# Reshaping a minibinder for a DUF523 domain-containing protein

The target is a DUF523 domain-containing protein from Candidatus Bathyarchaeota archaeon.

Target sequence: MKPKVVISKCIEFDHSRWDGRIVSSEFVKRLNAYVDFEHVCPEVEIGLGVPRNPIRIVSTDGKLRLMQLTTDLDVTDKILSFTRSFLDSLPEVDGFILKSRSPTCAIKDAKVYLSKDQDVLRISKGPGFFGHTVLERFPLLAIEDEERLWNPRVGEDFMTKIFALAHSRKTKASDSSD

Starting minibinder: NHSPRTIALIDKLRKVINELSFVDTKKARSLARRARKVLSKLEKGEEVNMFEVYELLGETKAFLEEYKRRKNQ

The predicted pose of the binder on its target:
């Protein structure tokens, strides 16, 4: 049974950049033989384009907004609307591989800027808007980022979990009470 | 001589073989047999397809969870 995994499209399957190590290209290519990937790029889907000006998470009075500072564009509502629509229409999946440090996709380590002022370097870290919603909606699925998968133990736990979830999905679909 | 990844898989395989030994079903015995074959290859340093090992471990995990769930009903 092939697991179904949503993957950030902005994870370039350029394996030399992905982990900075020799083995990353072969890992992802071999993974394609065993996993059905669904790609997602929230920033492209809301019309920011490629190439695009950077976006950041900004905290103002405790409220988080997703800002493109060069254009002063607030894309928070667009990202949240896309996220809701995408996840509501998503078929049953077994896991997510999301881009680390992305202000949309990250699961833990996106920079959160505590001011729009470029001279202030007060930052914290947290999930991106898409990544946060994934964590809330799918706490039982396998959810990781590409940097954590570099750790052999994390990678093997992730792989074992997506195959277990895929097999459980198949068992439930074919279950006759014997 | 084993890489950290191989050591991790050997440990996982030993754990699931032990868990399967307490389950008296045809499927548990079949899974245990497959797991012992893979374990033997890894211990000898023979080449294995790591994703097929992950598939075996995932199938075993799903089986053990379902077995425990049904037994507790």
């Amino acid at each position: 049974m092939k697991p179904k995994v949503v993957i950030s499209k902005c994870i370039e399957f350029d394996h030399s950049r992905w982990d900075g190590r020799i083995v990353s290209s072969e890992f992802v290519k071999r993974l394609n033989a065993y996993v059905d990937f669904e790609h997602v790029c929230p920033e492209v889907e809301i019309g920011l384009g490629v190439p695009r000006n950077p976006i950041r998470i900004v905290s103002t009075d405790g409220k988080l907004r997703l800002m493109q500072l060069t254009t002063d564009l607030d894309v928070t509502d667009k990202i949240l609307s896309f996220t809701r629509s995408f996840l509501d229409s998503l078929p049953e999946v077994d896991g997510f591989i999301l881009k680390s440090r992305s202000p949309t996709c990250a699961i833990k380590d996106a920079k959160v800027y505590l001011s729009k002022d470029q001279d202030v370097l007060r930052i914290s870290k947290g999930p991106g808007f898409f990544g946060h919603t994934v964590l809330e909606r799918f706490p039982l699925l396998a959810i990781e980022d590409e940097e954590r998968l570099w750790n052999p133990r994390v990678g093997e736990d992730f792989m074992t979990k997506i195959f277990a979830l895929a097999h459980s999905r198949k068992t439930k679909a074919s279950d006759s009470s014997d | 001589n084993h890489s950290p990844r191989t050591i991790a898989l050997i440990d996982k395989l030993r754990k699931v073989i032990n868990e399967l030994s307490f389950v008296d079903t045809k499927k548990a015995r079949s899974l245990a047999r497959r797991a012992r074959k893979v374990l033997s290859k890894l211990e000898k340093g023979e080449e294995v397809n790591m994703f097929e090992v992950y598939e075996l471990l995932g199938e075993t995990k799903a089986f053990l969870e379902e077995y425990k769930r049904r037994k507790n009903q």

Every structure and every outcome below comes from computation, and no experiment has yet checked any of them.

## Y54D

The first mutant replaces the tyrosine at position 54, in the binder's helix 3, with aspartate. The edit is predicted to impair binding severely, so the starting design remains the best design so far. Y54 rests against the target's E156, M159 and F163. With D54 the model no longer settles on a trustworthy placement, so no new contacts can be read. A likely reason is that a small, charged side chain cannot replace a large aromatic one beside M159 and F163, and its negative charge is a poor neighbor for E156.

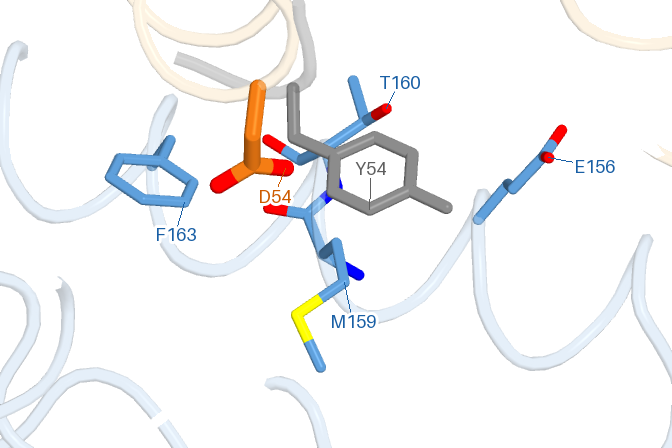
The Y54D edit, with the old side chain in gray, the new one in orange and target residues E156, M159, T160 and F163 in blue; the mutant is laid onto the earlier design's pose. These views use one predicted model apiece and draw its polar contacts as dashes; the text goes by what most predictions agree on, which may be fewer bonds.

## F51M

Position 51 lies near the start of helix 3, and here phenylalanine becomes methionine. This edit is predicted to improve binding by a large margin, and M51 is carried forward. F51 touches only the target's Y34, whereas M51 reaches K2, Y34 and F163. Elsewhere, the binder's Y54 also picks up Y34, and its K61 gains a contact with K161. Methionine is greasy like phenylalanine but more flexible, which may let it fit among several neighbors at once.

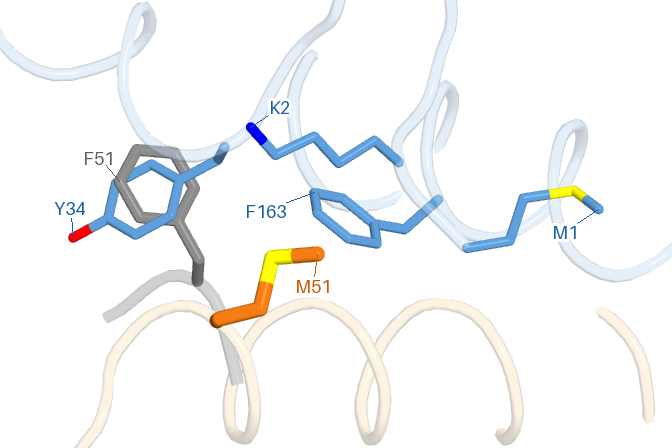
The F51M edit beside target residues M1, K2, Y34 and F163, with the old binder laid onto the new pose.

## L57Y

Next, the helix 3 leucine at position 57 becomes tyrosine. Binding is predicted to be severely impaired, and L57 stays. Both side chains lie against the target's T160, so the local contact survives. The binder as a whole shifts, however, and its A8 loses P152 and R153. The binder's N49 gains a hydrogen bond to Y34, apparently too little to compensate. Tyrosine's extra bulk may be what pushes the helix out of place.

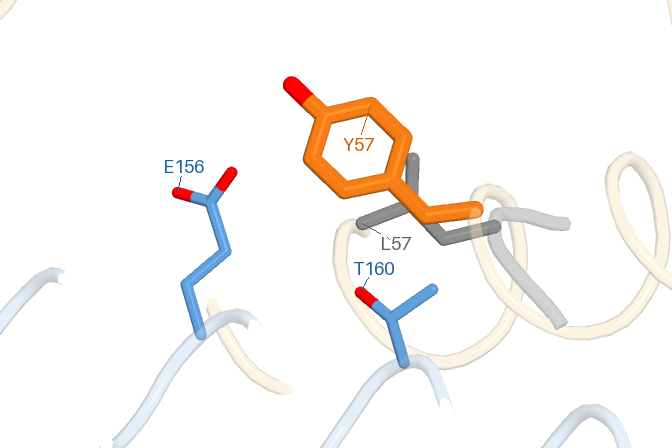
The L57Y edit, drawn with target residues E156 and T160.

## D11E

This mutant lengthens an acidic side chain in helix 1, turning aspartate 11 into glutamate. The edit is predicted to improve binding, by a plain rather than a large margin, and E11 joins M51 in the best design so far. The contacts do not explain the gain. D11 forms a salt bridge with the target's R153, while E11 keeps the same negative charge but is modelled with only a marginal touch on that arginine.

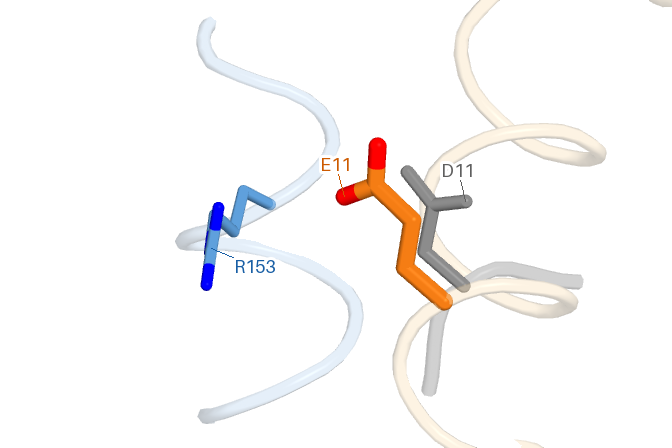
The D11E edit facing target residue R153.

## G58L

Glycine 58, in the middle of helix 3, is replaced by leucine. The prediction is a severe loss of binding, and G58 is retained. The glycine sits close to the target's T160, F163 and A164 while making only slight contact with them. Once leucine is there, no reliable placement emerges. The probable problem is size: the helices run close together here, and a large side chain has little space to occupy.

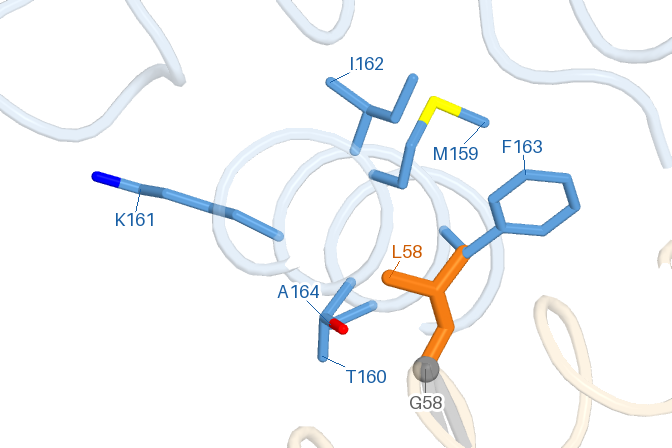
The G58L edit among target residues T160, F163, A164 and their neighbors, with the mutant laid onto the earlier design's pose.

## M51Q

Position 51 is edited again, this time from methionine to glutamine. The edit is predicted to impair binding plainly, so M51 stays. Q51 still lies against the target's Y34 but gives up K2 and F163. The binder's L9 gains a contact with E156, which does not rescue the mutant. Glutamine is similar in length to methionine but polar, so the loss suggests that this spot rewards a greasy side chain.

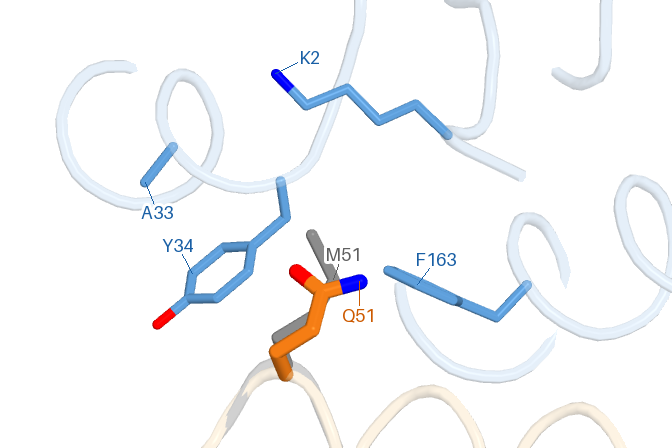
The M51Q edit near target residues K2, A33, Y34 and F163.

## Y54V

Back at position 54, tyrosine gives way to valine. Binding is again predicted to be severely impaired, and Y54 is kept. In the best design so far, Y54 touches Y34, E156, M159 and F163 on the target and also forms a hydrogen bond to E156. With V54, the model offers no dependable pose. Valine is greasy, but it is much smaller than tyrosine and cannot form that hydrogen bond, so greasiness alone seems not to be enough.

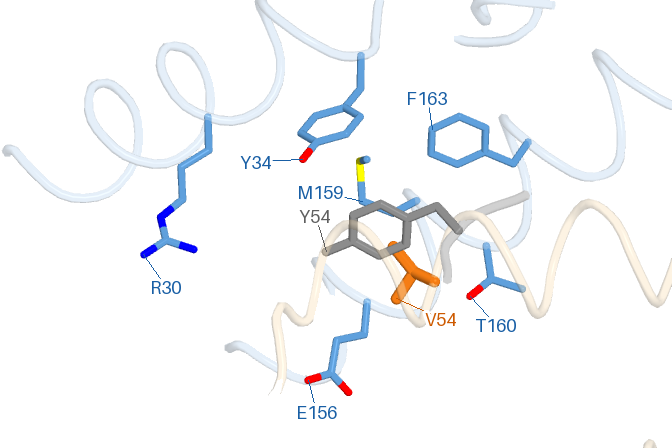
The Y54V edit, shown with target residues including Y34, E156, M159 and F163.

## K12R

In helix 1, lysine 12 becomes arginine, which preserves the positive charge. Even so, the edit is predicted to impair binding, and K12 remains. The lysine lies against the target's D157 and T160 and forms a salt bridge with D157. R12 keeps only the T160 contact, and the binder's M51 lets go of K2, while L9 gains E156. The bulkier arginine may simply not settle as well beside D157, despite having the right charge.

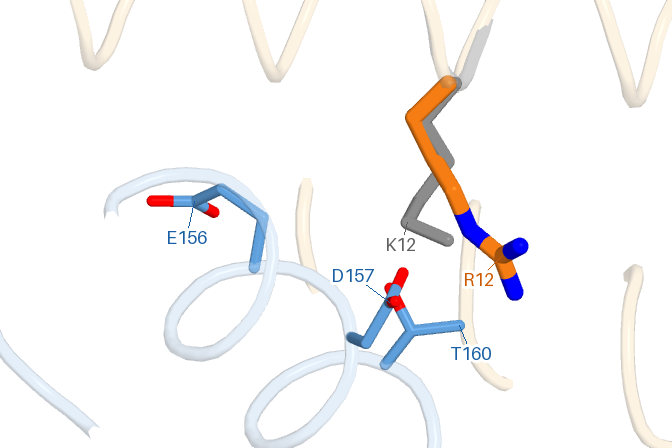
The K12R edit beside target residues E156, D157 and T160.

## L9N

The helix 1 leucine at position 9 is changed to asparagine. This mutant is predicted to bind less well, so L9 is kept. Both side chains only graze the target's E156, and the larger change is in the pose, which shifts. The binder's A8 loses P152 and K12 loses D157, while N49, M51 and A62 gain contacts with Y34, M159 and A164 respectively. Swapping a greasy side chain for a polar one may disturb how helix 1 sits, though the contacts alone do not settle the matter.

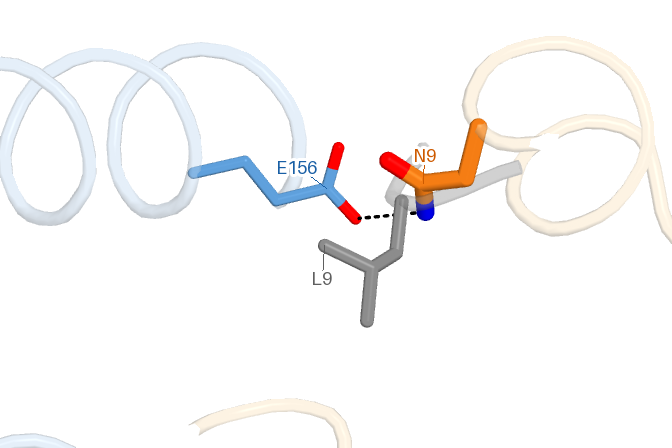
The L9N edit next to target residue E156.

## L57K

Position 57 gets a second edit, leucine to lysine. The result is a predicted severe loss of binding, and L57 stays once more. K57 keeps only a trace of the leucine's contact with the target's T160, and the pose moves. The binder's A8 loses P152 and K12 loses D157, while M51 gains R30 and M159, and A62 gains A164. A long, charged side chain probably suits this position poorly, where leucine is compact and greasy.

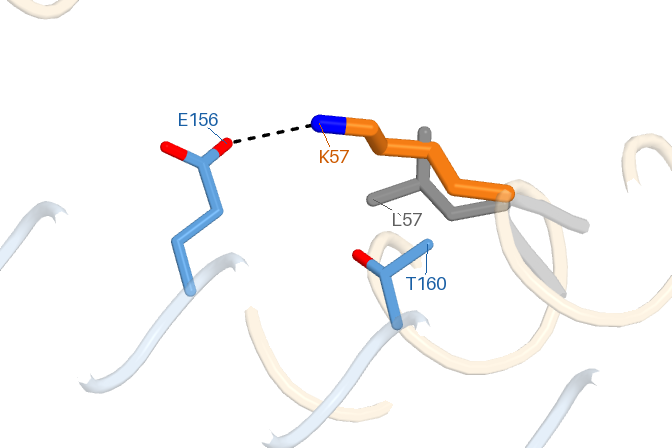
The L57K edit, drawn with target residues E156 and T160.

## P4K

At the start of helix 1, proline 4 becomes lysine. Binding is predicted to suffer badly, and P4 is retained. Very little in the contacts accounts for this. Proline and lysine alike make only slight contact with the target's P152, and the binder's L9 even gains a contact with E156. The cause remains open.

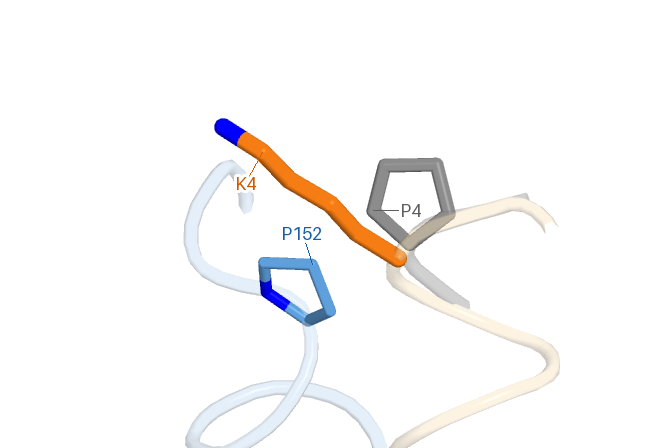
The P4K edit at target residue P152.

## A8I

Alanine 8, also in helix 1, is enlarged to isoleucine. The edit is predicted to improve binding plainly, and I8 joins M51 and E11 in the best design so far. A8 touches only the target's P152, while I8 covers P152, R153 and E156. The binder's A62 also gains a contact with A164. A larger greasy side chain probably fills space that alanine leaves empty.

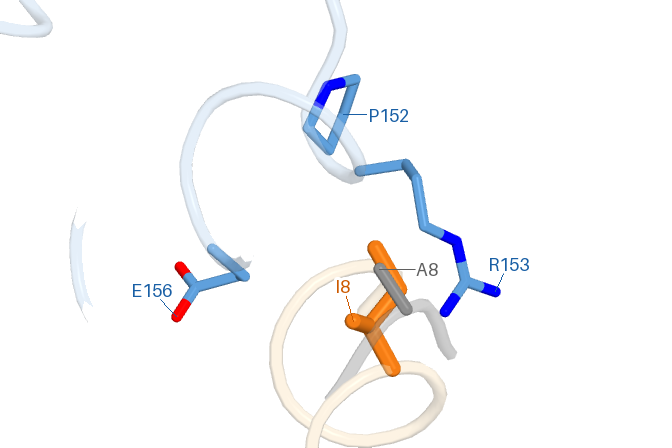
The A8I edit over target residues P152, R153 and E156.

## E11R

Here the glutamate at position 11 is swapped for arginine, reversing its charge. Predicted binding is essentially unchanged, so E11 stays in place. In the current best design, E11 forms a salt bridge with the target's R153. R11 makes no steady contact with the target, as might be expected when one positive charge faces another. Losing the salt bridge at no clear cost suggests that it contributes little.

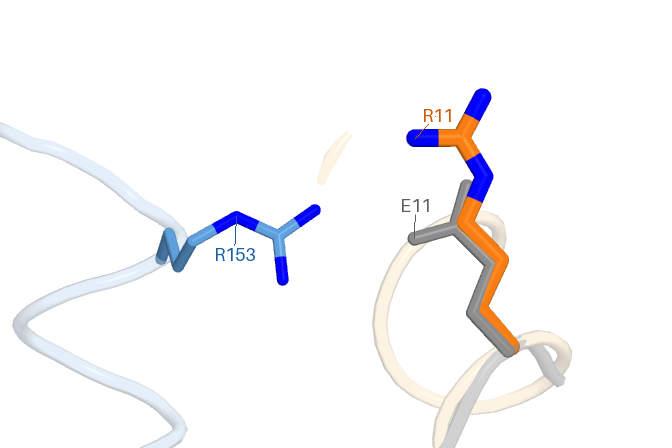
The E11R edit facing target residue R153.

## I8W

Isoleucine 8 is enlarged further, to tryptophan. The edit is predicted to impair binding severely, and I8 is kept. W8 still lies against the target's P152 and R153 but loses E156, and the binder's K12 loses its contact with E156 as well. Tryptophan is probably too big for a space that isoleucine fills comfortably.

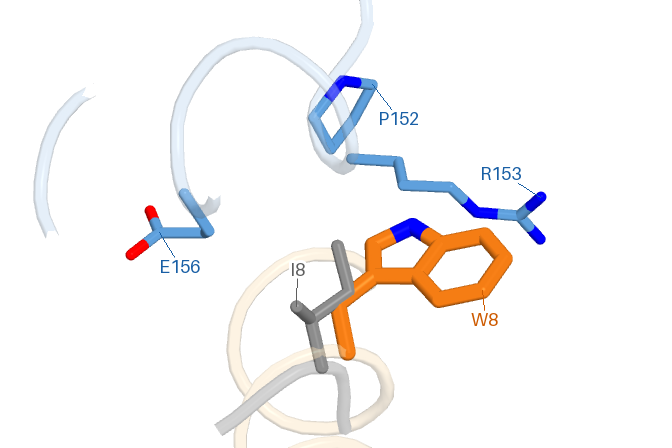
The I8W edit with target residues P152, R153 and E156.

## A62G

In helix 3, alanine 62 is trimmed to glycine. A severe loss of binding is predicted, and A62 remains. The alanine rests against the target's A164, but with G62 the model finds no pose worth trusting. Glycine has no side chain to make that contact and also tends to loosen helices, so either effect could contribute.

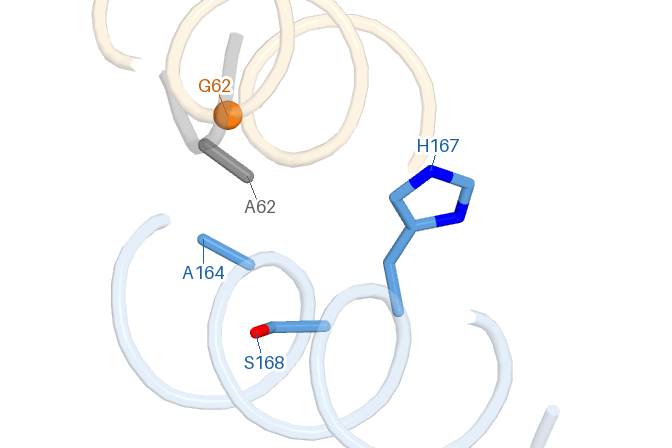
The A62G edit near target residues A164, H167 and S168.

## G58A

Glycine 58 is edited again, now to alanine, the smallest possible step up. The edit is predicted to impair binding, and G58 stays. A58 makes firmer contact with the target's F163, A164 and H167, and the binder's Y54 gains T160. In exchange, the binder's K61 loses T160, K161 and A164. Even one added methyl group may crowd this close approach.

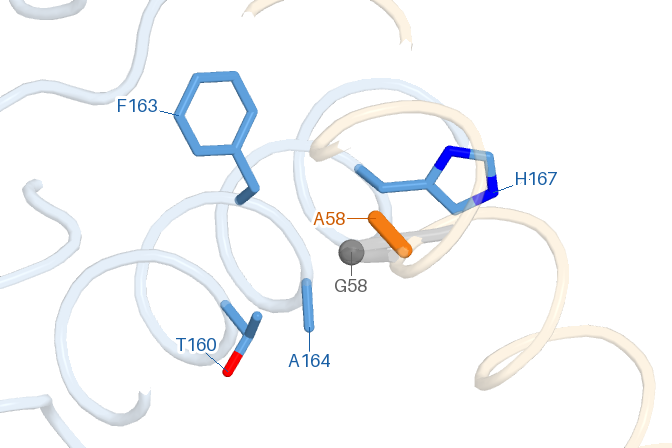
The G58A edit among target residues T160, F163, A164 and H167.

## E11Q

Finally, glutamate 11 becomes glutamine, which is similar in size but uncharged. Predicted binding stays about the same, and E11 is retained. The salt bridge with the target's R153 gives way to a hydrogen bond to the same residue. Since reversing the charge also makes little difference, the charge at this position seems to matter little.

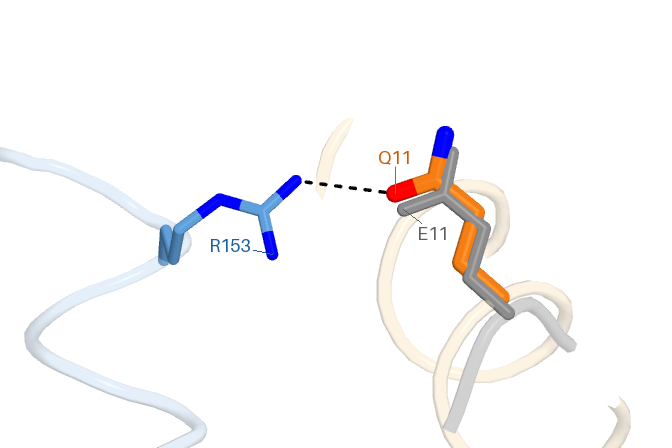
The E11Q edit beside target residue R153.

## The final design

The best design overall carries three edits, F51M, D11E and A8I, and is predicted to bind far better than the starting design.

Final minibinder: NHSPRTIILIEKLRKVINELSFVDTKKARSLARRARKVLSKLEKGEEVNMMEVYELLGETKAFLEEYKRRKNQ

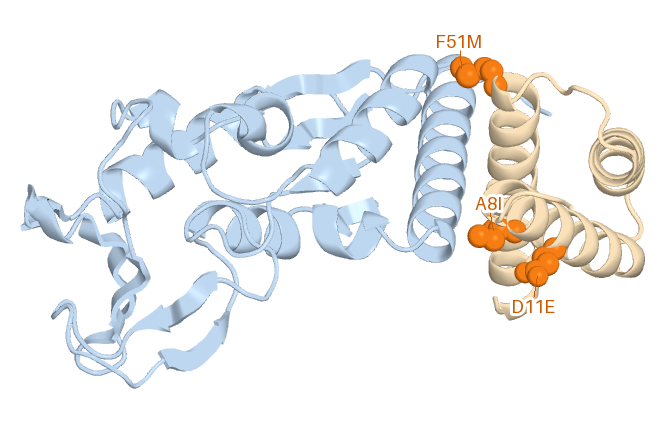
The whole final complex, with the target in pale blue, the binder in pale orange and the side chains that differ from the start as orange spheres.

## What this target wants from a binder

The predictions favor a binder whose helix 3 lies close against the target and is anchored by a tyrosine at position 54. That side chain reaches Y34, E156, M159 and F163, and neither a small acid nor a small greasy residue replaces it. Position 51 favors a flexible, greasy methionine near Y34 and F163, ahead of both phenylalanine and glutamine.

Small residues matter where the helix comes closest. Position 58 favors glycine, with alanine and leucine both predicted to be worse. Position 62 favors alanine over glycine, next to A164. At position 57, leucine is preferred to tyrosine or lysine.

On helix 1, position 8 favors a mid-sized greasy side chain against P152, R153 and E156: isoleucine improves on alanine, while tryptophan overshoots. Position 12 favors lysine, paired with D157, over arginine. Leucine 9 and proline 4 are also best left alone, although their contacts say little about why. Position 11 is forgiving: glutamate is predicted to beat aspartate, yet arginine and glutamine do about as well as glutamate.

The main things to avoid are bulk at position 58, shrinking the side chain at 54, and polar replacements at 51 or 57.